# Design review: a nanobody against a HIT domain-containing protein

The site on this HIT domain-containing protein posed a mixed chemical problem. Across a short helix and the neighbouring loops and strands, nonpolar side chains lay among lysines, glutamates and exposed backbone. A binder had to cover the nonpolar surface while compensating any polar group that it shielded from water.

Target sequence: MGNARFDDQKAVMQKILESGDCPFCPENLAKYHHGKVLREGNSWILTFNQWPREHAKYHLLLILKEHAVSLAELSQEASNEFFDHMRWAERRFMVRGGLLFMRFGETEYSGASVNHLHAQFIVPDKEAPNFEPVRFKVG

Starting nanobody (VHH, 114 residues): QVQLQESGGGLVQAGGSLRLSCAASGSSISGDPAGWYRQAPGKQREFVAISNDQITLYAGSVKGRFTISRDNAKNTVYLQMNSLEPEDTAVYYCNVFKNYKDYWGQGTQVTVSA

The predicted pose of the binder on its target:
């Protein structure tokens, strides 16, 4: 959806997923991720999404630096750092409002495409021609 | 067309340090993701460290003890290994990812005695 202009990068991501590998695990992230990195902490990397949703003014990813799939796997330090990055993004981009979410657990239930904890920070571009809200499904 | 040659391996006592080098030839590796993997006998090759122009990432088991770096003028990637443990014993392989292809060295043995 809306990412056809990134075809070779999308094909690489699909190849990684089809092989059963995790595209957000450290070695694959460093090899294949080309979005600008905004911040790096001990537990998380904040970056622009390589395939932003249509009508998003900002679409950011916060990617856990270790492979984990459940919220219970997050340490207290990782949990605190999560919101440090999110508050930074809110200030840095002078956000009037947006959506922050993270799919977790089994991908059959969460609907995540990547089985690795990552949060999405999305700010709508309300001034875009023919703006339409972005819909997200669970399940 | 990148050729990689590791060096700096050897025998070291637990708690010691080693610095591995990976000299690249055939092409510049500046700007390409480059990293280190290792393989202990009877185990699958596992990720150790990787860097590109923006980020540096480590396996959890080596984080805080190992440091990847590079010297573009020498076309060389390094792995500084501190506080070595017997579980770090393995053949260490250099990896460069260039033009969507992985290039590998032949490996250098690191042995950590208790």
């Amino acid at each position: 959806m809306g990412n056809a202009r990134f075809d070779d990068q999308k094909a690489v991501m699909q190849k990684i997923l089809e092989s059963g590998d995790c595209p957000f695990c450290p070695e694959n992230l460093a090899k294949y991720h080309h979005g600008k990195v905004l911040r790096e902490g001990n537990s998380w990397i904040l970056t622009f999404n390589q395939w932003p949703r249509e009508h998003a003014k900002y679409h950011l990813l916060l990617i856990l630096k270790e492979h984990a799939v459940s919220l219970a796997e997050l340490s207290q330090e990782a949990s605190n750092e999560f919101f440090d990055h999110m508050r930074w993004a809110e200030r840095r981009f002078m956000v009037r409002g947006g959506l922050l979410f993270m799919r977790f657990g089994e991908t059959e239930y969460s609907g995540a495409s990547v089985n690795h904890l990552h949060a999405q920070f999305i700010v709508p571009d309300k001034e875009a021609p023919n703006f339409e809200p972005v819909r997200f499904k669970v399940g | 067309q990148v050729q990689l040659q590791e060096s700096g391996g050897g025998l070291v006592q637990a708690g010691g340090s080693l610095r591995l080098s990976c000299a690249a030839s055939g092409s510049s590796i500046s700007g390409d993701p480059a990293g280190w993997y290792r393989q202990a006998p009877g185990k699958q090759r596992e990720f150790v460290a990787i860097s590109n122009d923006q980020i540096t990432l480590y396996a959890g088991s080596v984080k805080g003890r190992f440091t990847i770096s590079r010297d573009n003028a020498k076309n060389t990637v390094y792995l500084q290994m501190n506080s070595l443990e017997p579980e770090d014993t393995a053949v260490y392989y250099c990896n460069v990812f260039k033009n969507y292809k992985d290039y590998w060295g032949q490996g250098t043995q690191v042995t950590v005695s208790a």

All structures and effects on binding were computed by structure prediction, and none was measured. Residues are numbered sequentially along each chain, without an antibody numbering scheme. Every edit was made in the binder, on the best design so far.

## 1. Thr56→Gly and Leu57→Val

In CDR2, Thr56 grazed target Glu40 and Lys65, while binder Leu57 rested against target Pro26, Leu29 and Lys65. The edits decreased predicted affinity and were dropped. No reliable binding geometry emerged. Glycine may have loosened the loop, or the shorter valine may have fallen short of the nonpolar patch.

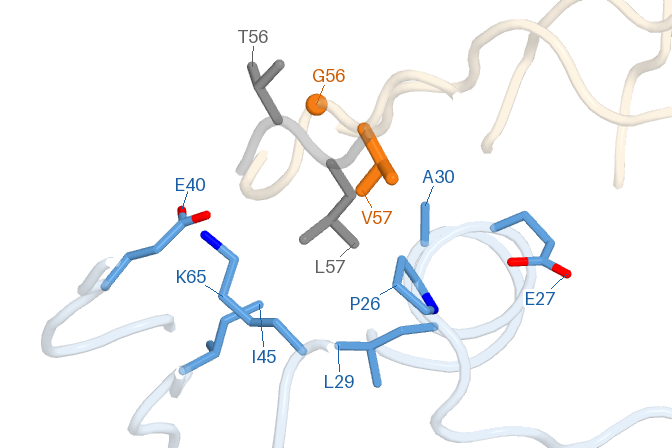
Leu57→Val and Thr56→Gly are shown with old side chains gray, new ones orange, and target Pro26, Glu27, Leu29, Ala30, Glu40, Ile45 and Lys65 blue. Throughout, dashed lines are the polar contacts of just the one model drawn; some don't hold up in repeat predictions, and the text doesn't count them.

## 2. Tyr58→Arg and Phe97→Ser

Tyr58 in CDR2 had no steady partner, whereas Phe97 in CDR3 lay against target Lys31 and Tyr32. In silico, affinity declined relative to the starting design. The binder could not be placed with confidence. Loss of the aromatic contact was a plausible cause, though the arginine may have contributed.

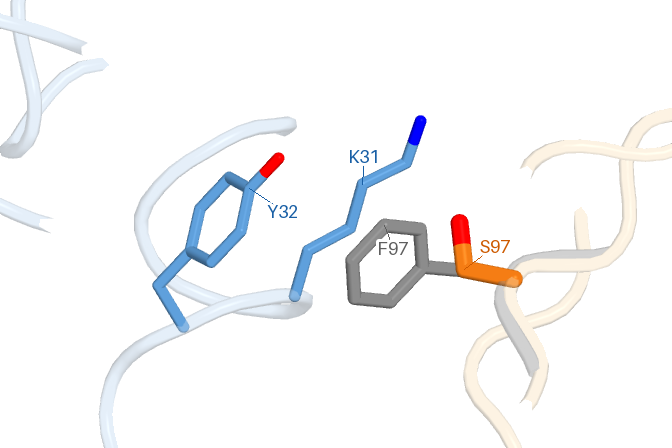
Phe97→Ser is overlaid on the earlier pose beside target Lys31 and Tyr32.

## 3. Asn95→Asp

Asn95 in CDR3 hydrogen-bonded to target Lys31. This variant roughly matched the starting design in predicted binding and was not kept. The binder shifted, and the aspartate formed a salt bridge with target Arg92. Contacts from binder Ile50 to target Glu27 and from binder Gln54 to target Val37 disappeared, perhaps cancelling the gain.

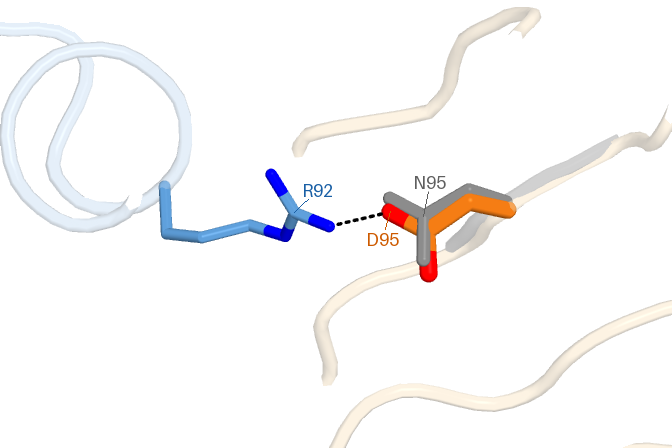
Asn95→Asp is shown in the new pose with target Arg92.

## 4. Asn95→Arg and Asp102→Asn

Both CDR3 residues engaged target Lys31, Asn95 by a hydrogen bond and Asp102 by a salt bridge. The model indicated impaired binding, and the pair was discarded. The pose was uncertain. Arginine may have repelled the lysine, but this variant could not separate the edits.

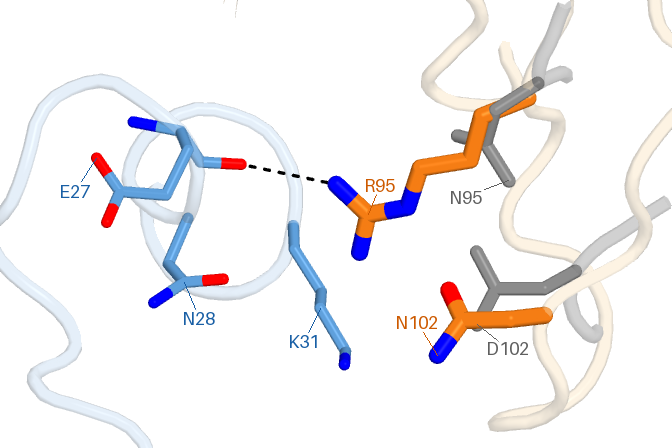
Asn95→Arg and Asp102→Asn appear with target Glu27, Asn28 and Lys31.

## 5. Ile55→Asn

Ile55 in CDR2 touched target Ala30, Val37, Glu40 and Ile45. The edit left predicted affinity about the same and was not adopted. Asparagine hydrogen-bonded to the backbone of target Gly35 and Val37, and binder Tyr37 and Asn52 gained backbone bonds too, while binder Gln54 lost its hold on target Val37. The new polar contacts apparently only balanced what was given up.

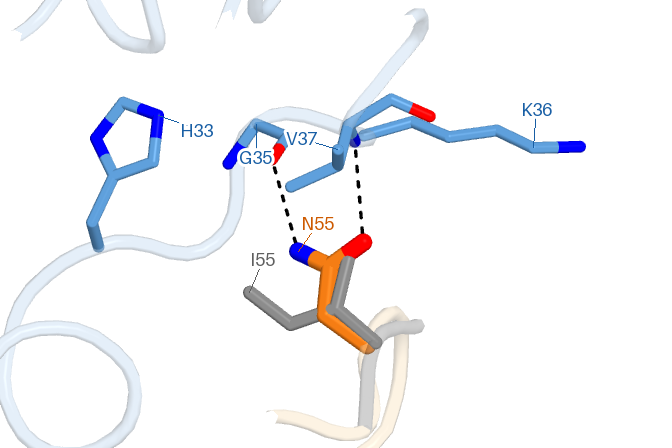
Ile55→Asn is shown in the new pose with target His33, Gly35, Lys36 and Val37.

## 6. Ile55→Met and Phe97→Trp

Ile55 sat among target Ala30, Val37, Glu40 and Ile45, and binder Phe97 covered target Lys31 and Tyr32. Computed affinity improved, making this the best design so far.

Methionine settled against target Leu29, Ala30 and His33, while tryptophan kept the old ring's partners. Binder Gln54 gained a hydrogen bond to the backbone of target Gly35, and the backbone of binder Thr56 bonded to target Lys65, although binder Asn95 lost its bond to target Lys31. The flexible methionine, the broader ring or both may have seated the binder better.

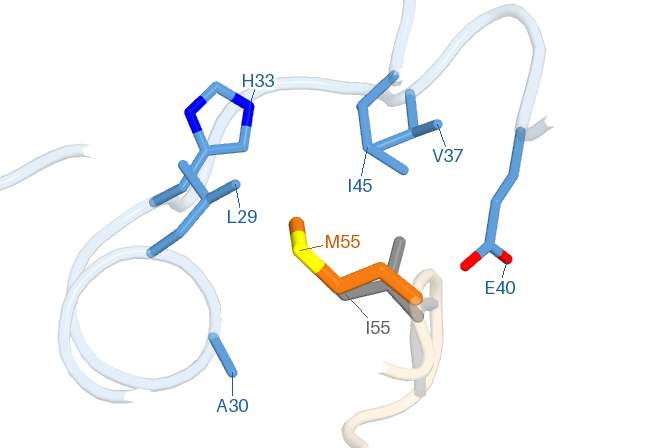
Ile55→Met appears with target Leu29, Ala30, His33, Val37, Glu40 and Ile45.

## 7. Ile50→Phe and Leu57→Phe

In CDR2, Ile50 met target Ala30 and Lys31, and Leu57 met target Pro26, Leu29, Ala30 and Lys65. This variant fell far below the best design so far in predicted binding. No dependable pose was found, suggesting that at least one ring was too bulky for the space against the helix.

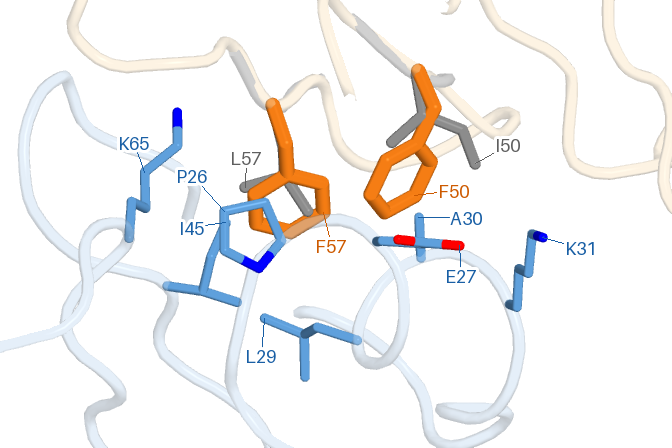
Ile50→Phe and Leu57→Phe are overlaid on the earlier pose near target Pro26, Leu29, Ala30, Lys31 and Lys65.

## 8. Asn52→Gly and Gln54→Leu

These CDR2 amides hydrogen-bonded to the target backbone, Asn52 at Ala30 and Gln54 at Gly35 and Val37. The prediction was greatly impaired binding. The complex became ill-defined, plausibly because neither replacement had a side chain able to bond to exposed peptide groups.

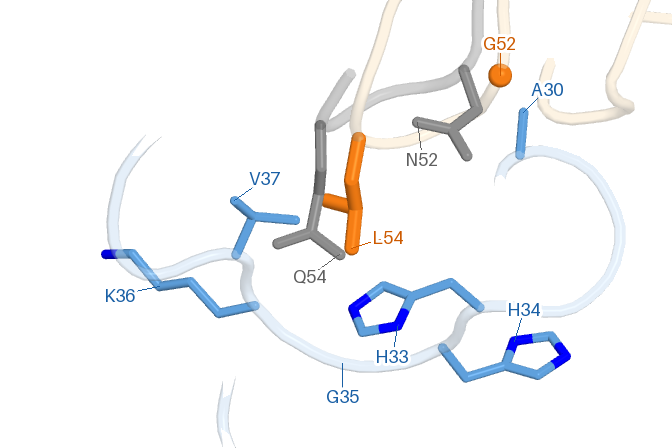
Asn52→Gly and Gln54→Leu appear with target Ala30 and His33 through Val37.

## 9. Gln54→Asp and Trp97→Phe

Binder Gln54 held the backbone of target Gly35 and Val37, and binder Trp97 lay over target Lys31 and Tyr32. The edits lowered predicted affinity. Aspartate only brushed target Val37, whereas phenylalanine retained the ring's partners. The lost backbone bonds seemed the likelier cause, though the smaller ring could also have mattered.

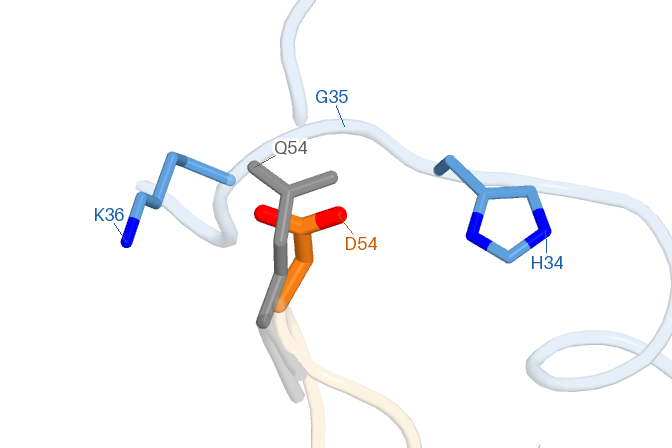
Gln54→Asp is shown in the new pose with target His34, Gly35 and Lys36.

## 10. Met55→Phe and Asn95→Lys

Binder Met55 contacted target Leu29, Ala30 and His33, while binder Asn95 scarcely reached target Lys31. In silico, affinity declined relative to the best design so far. Phenylalanine added target Val37 to its contacts, but the new lysine sat close to target Lys31. The pose shifted, and binder Pro33 and Ile50 lost touch with that residue. Charge repulsion or the rigid ring may have displaced the binder.

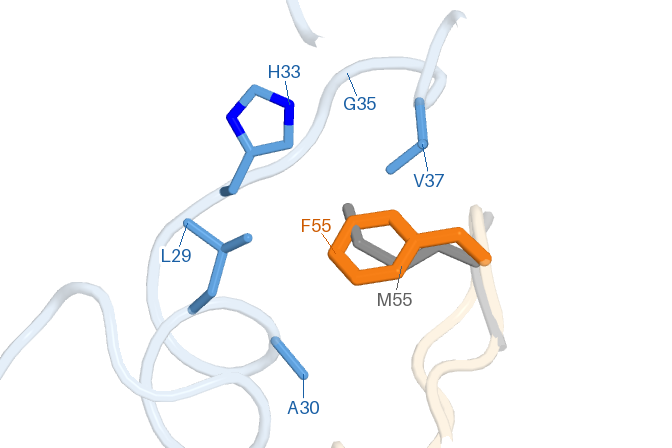
Met55→Phe is shown in the new pose with target Leu29, Ala30, His33, Gly35 and Val37.

## 11. Ile50→Glu

Binder Ile50 covered target Ala30 and Lys31. The variant was predicted to underperform the best design so far by a wide margin, and its placement was unreliable. Despite the nearby lysine, this position probably needed nonpolar contact, since burying a carboxylate is costly.

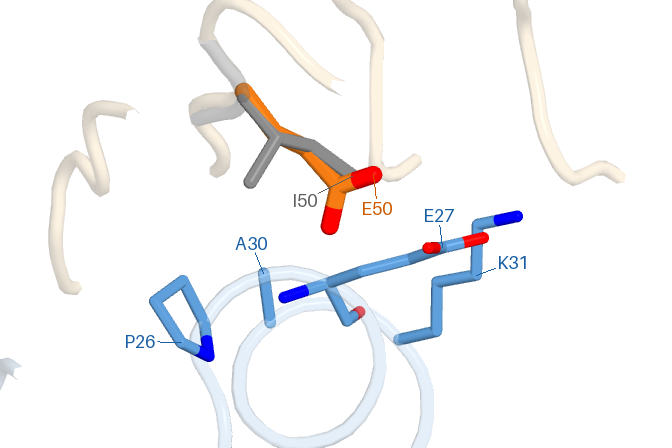
Ile50→Glu is overlaid on the earlier pose with target Pro26, Glu27, Ala30 and Lys31.

## 12. Asp102→Asn

Binder Asp102 formed a salt bridge with target Lys31. The model indicated improved binding, and the edit was carried forward. Asparagine hydrogen-bonded to the lysine, as did the binder's Asn95 and framework Tyr37. This neutral network may have satisfied the lysine with a smaller penalty for shedding water. The result also pointed to arginine as the likelier liability in variant 4, although the background differed.

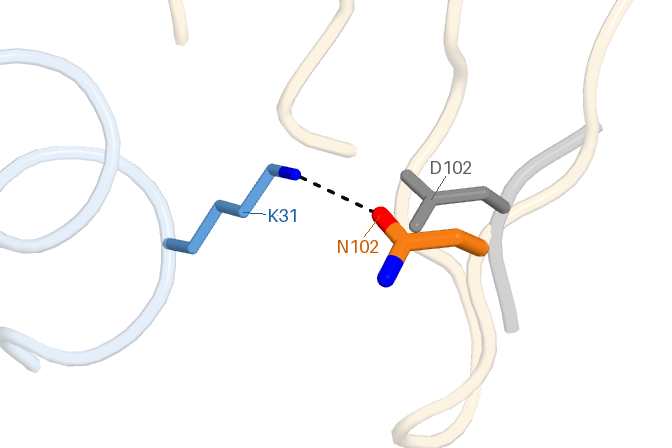
Asp102→Asn appears beside target Lys31.

## 13. Gln54→Asp and Asn102→Asp

Binder Gln54 bonded to the backbone of target Gly35 and Val37, and binder Asn102 to target Lys31. The edits sharply decreased predicted affinity. The salt bridge returned at position 102, but Asp54 merely skimmed the target loop, and binder Tyr37 lost its bond to target Glu27. Losing the backbone bonds probably compounded the cost of undoing the previous edit.

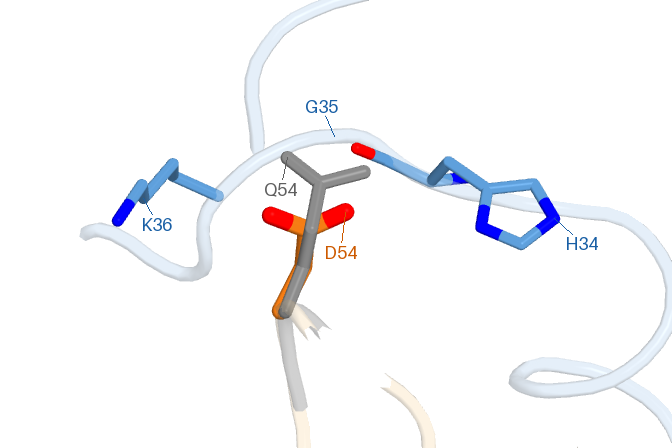
Gln54→Asp appears in the new pose beside target His34, Gly35 and Lys36.

## 14. Ile50→Lys and Met55→Lys

Binder Ile50 rested on target Ala30 and Lys31, and binder Met55 on target Leu29 and His33. Computed affinity fell steeply relative to the best design so far, with no trustworthy pose. Both edits put charge into largely nonpolar contacts, and repulsion from target Lys31 may have added to the cost.

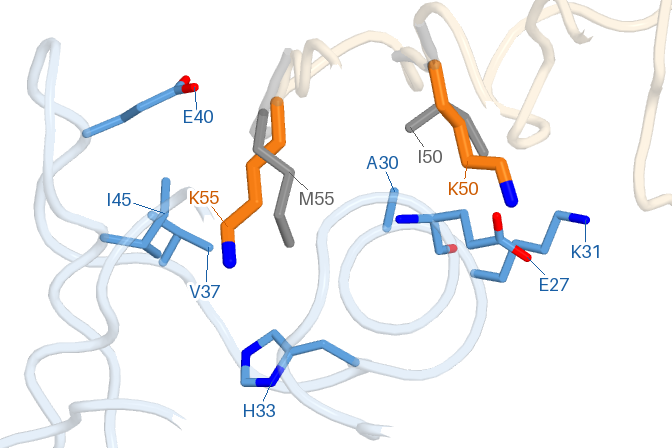
Ile50→Lys and Met55→Lys are overlaid on the earlier pose near target Glu27, Ala30, Lys31, His33 and Val37.

## 15. Asp32→Ser and Thr56→Arg

Asp32 in CDR1 had no steady target contact, while Thr56 bonded through its backbone to target Glu40 and Lys65. This variant outperformed the best design so far in predicted binding and replaced it.

Arginine kept the backbone bonds and added a salt bridge to target Glu40, and framework Lys63 came to rest against target Glu66. Binder Tyr37, Ile50 and Asn95 lost contacts with target Lys31. The salt bridge was the most visible explanation, but the serine, though also without a partner, may have helped through loop shape or overall charge.

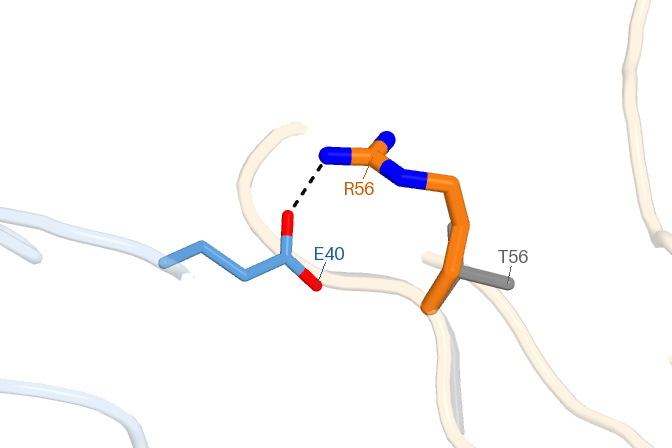
Thr56→Arg appears beside target Glu40.

## 16. Gln54→Glu

Binder Gln54 bonded to the backbone of target Gly35 and Val37 and lay along Lys36. The model indicated weaker binding. Glutamate retained only the Val37 contacts. It is nearly the same size as glutamine, so the loss of the amide's hydrogen-bond donor, or the added charge, was probably responsible.

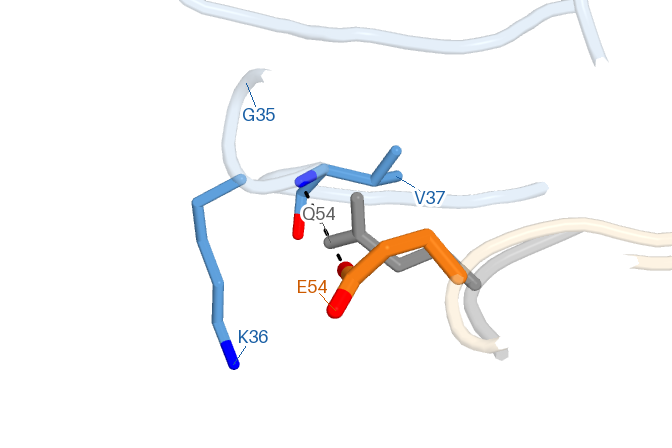
Gln54→Glu appears with target Gly35, Lys36 and Val37.

## 17. Arg56→Trp and Tyr100→Ile

Binder Arg56 paired with target Glu40 and bonded through its backbone to Glu40 and Lys65, while Tyr100 in CDR3 grazed target Tyr32. The edits reduced predicted affinity. Tryptophan kept only the backbone bond to Glu40, and isoleucine found no steady partner. Contacts regained elsewhere, including those to target Lys31, apparently did not offset the lost salt bridge, though neither edit was tested alone.

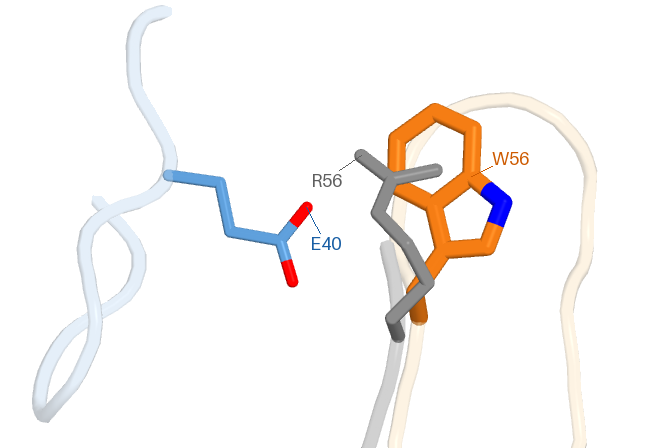
Arg56→Trp appears beside target Glu40.

## The resulting design and the target's preferences

Variant 15 was the best overall, with far better predicted binding than the start. It carried Asp32→Ser, Ile55→Met, Thr56→Arg, Phe97→Trp and Asp102→Asn, and its interface was modelled with confidence.

Final sequence: QVQLQESGGGLVQAGGSLRLSCAASGSSISGSPAGWYRQAPGKQREFVAISNDQMRLYAGSVKGRFTISRDNAKNTVYLQMNSLEPEDTAVYYCNVWKNYKNYWGQGTQVTVSA

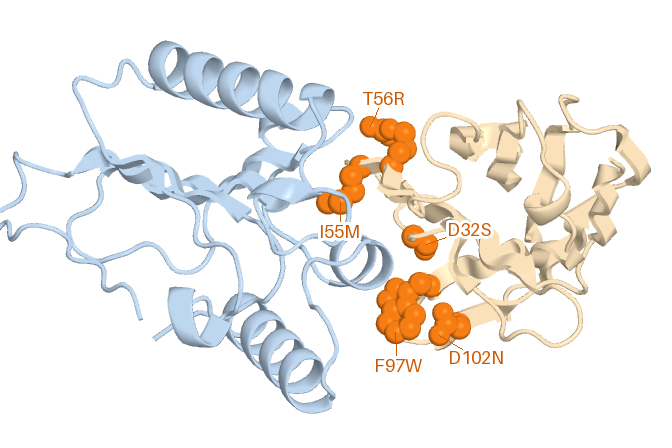
The final complex is shown with the target pale blue, the binder pale orange, and side chains that differ from the start as orange spheres.

The predictions favored an interface carried mainly by CDR2. Its nonpolar, nonaromatic side chains covered the target's helix and the adjoining loop: Ile50 at Ala30, Met55 at Leu29 and His33, and Leu57 at Pro26, Leu29 and Ala30. Its amides, Asn52 and Gln54, bonded to the target backbone, and Arg56 supplied a positive charge for target Glu40. In CDR3, the favored design placed a large aromatic, Trp97, over target Lys31 and Tyr32, and offered that lysine a neutral partner, Asn102. The binder's unedited Pro33, Tyr37 and Phe47 also met the helix, while its Lys63 paired with target Glu66.

The clearest things to avoid, each supported by a single edit, were acids at binder positions 50, 54 and 102. Paired edits also argued, less directly, against aromatic rings at 50 and 57, lysines at 50 and 55, positive charge at 95, a small side chain at 97, and removal of the CDR2 amides. Near target Lys31, the predictions favored nonpolar cover and neutral hydrogen bonds over added charge of either sign.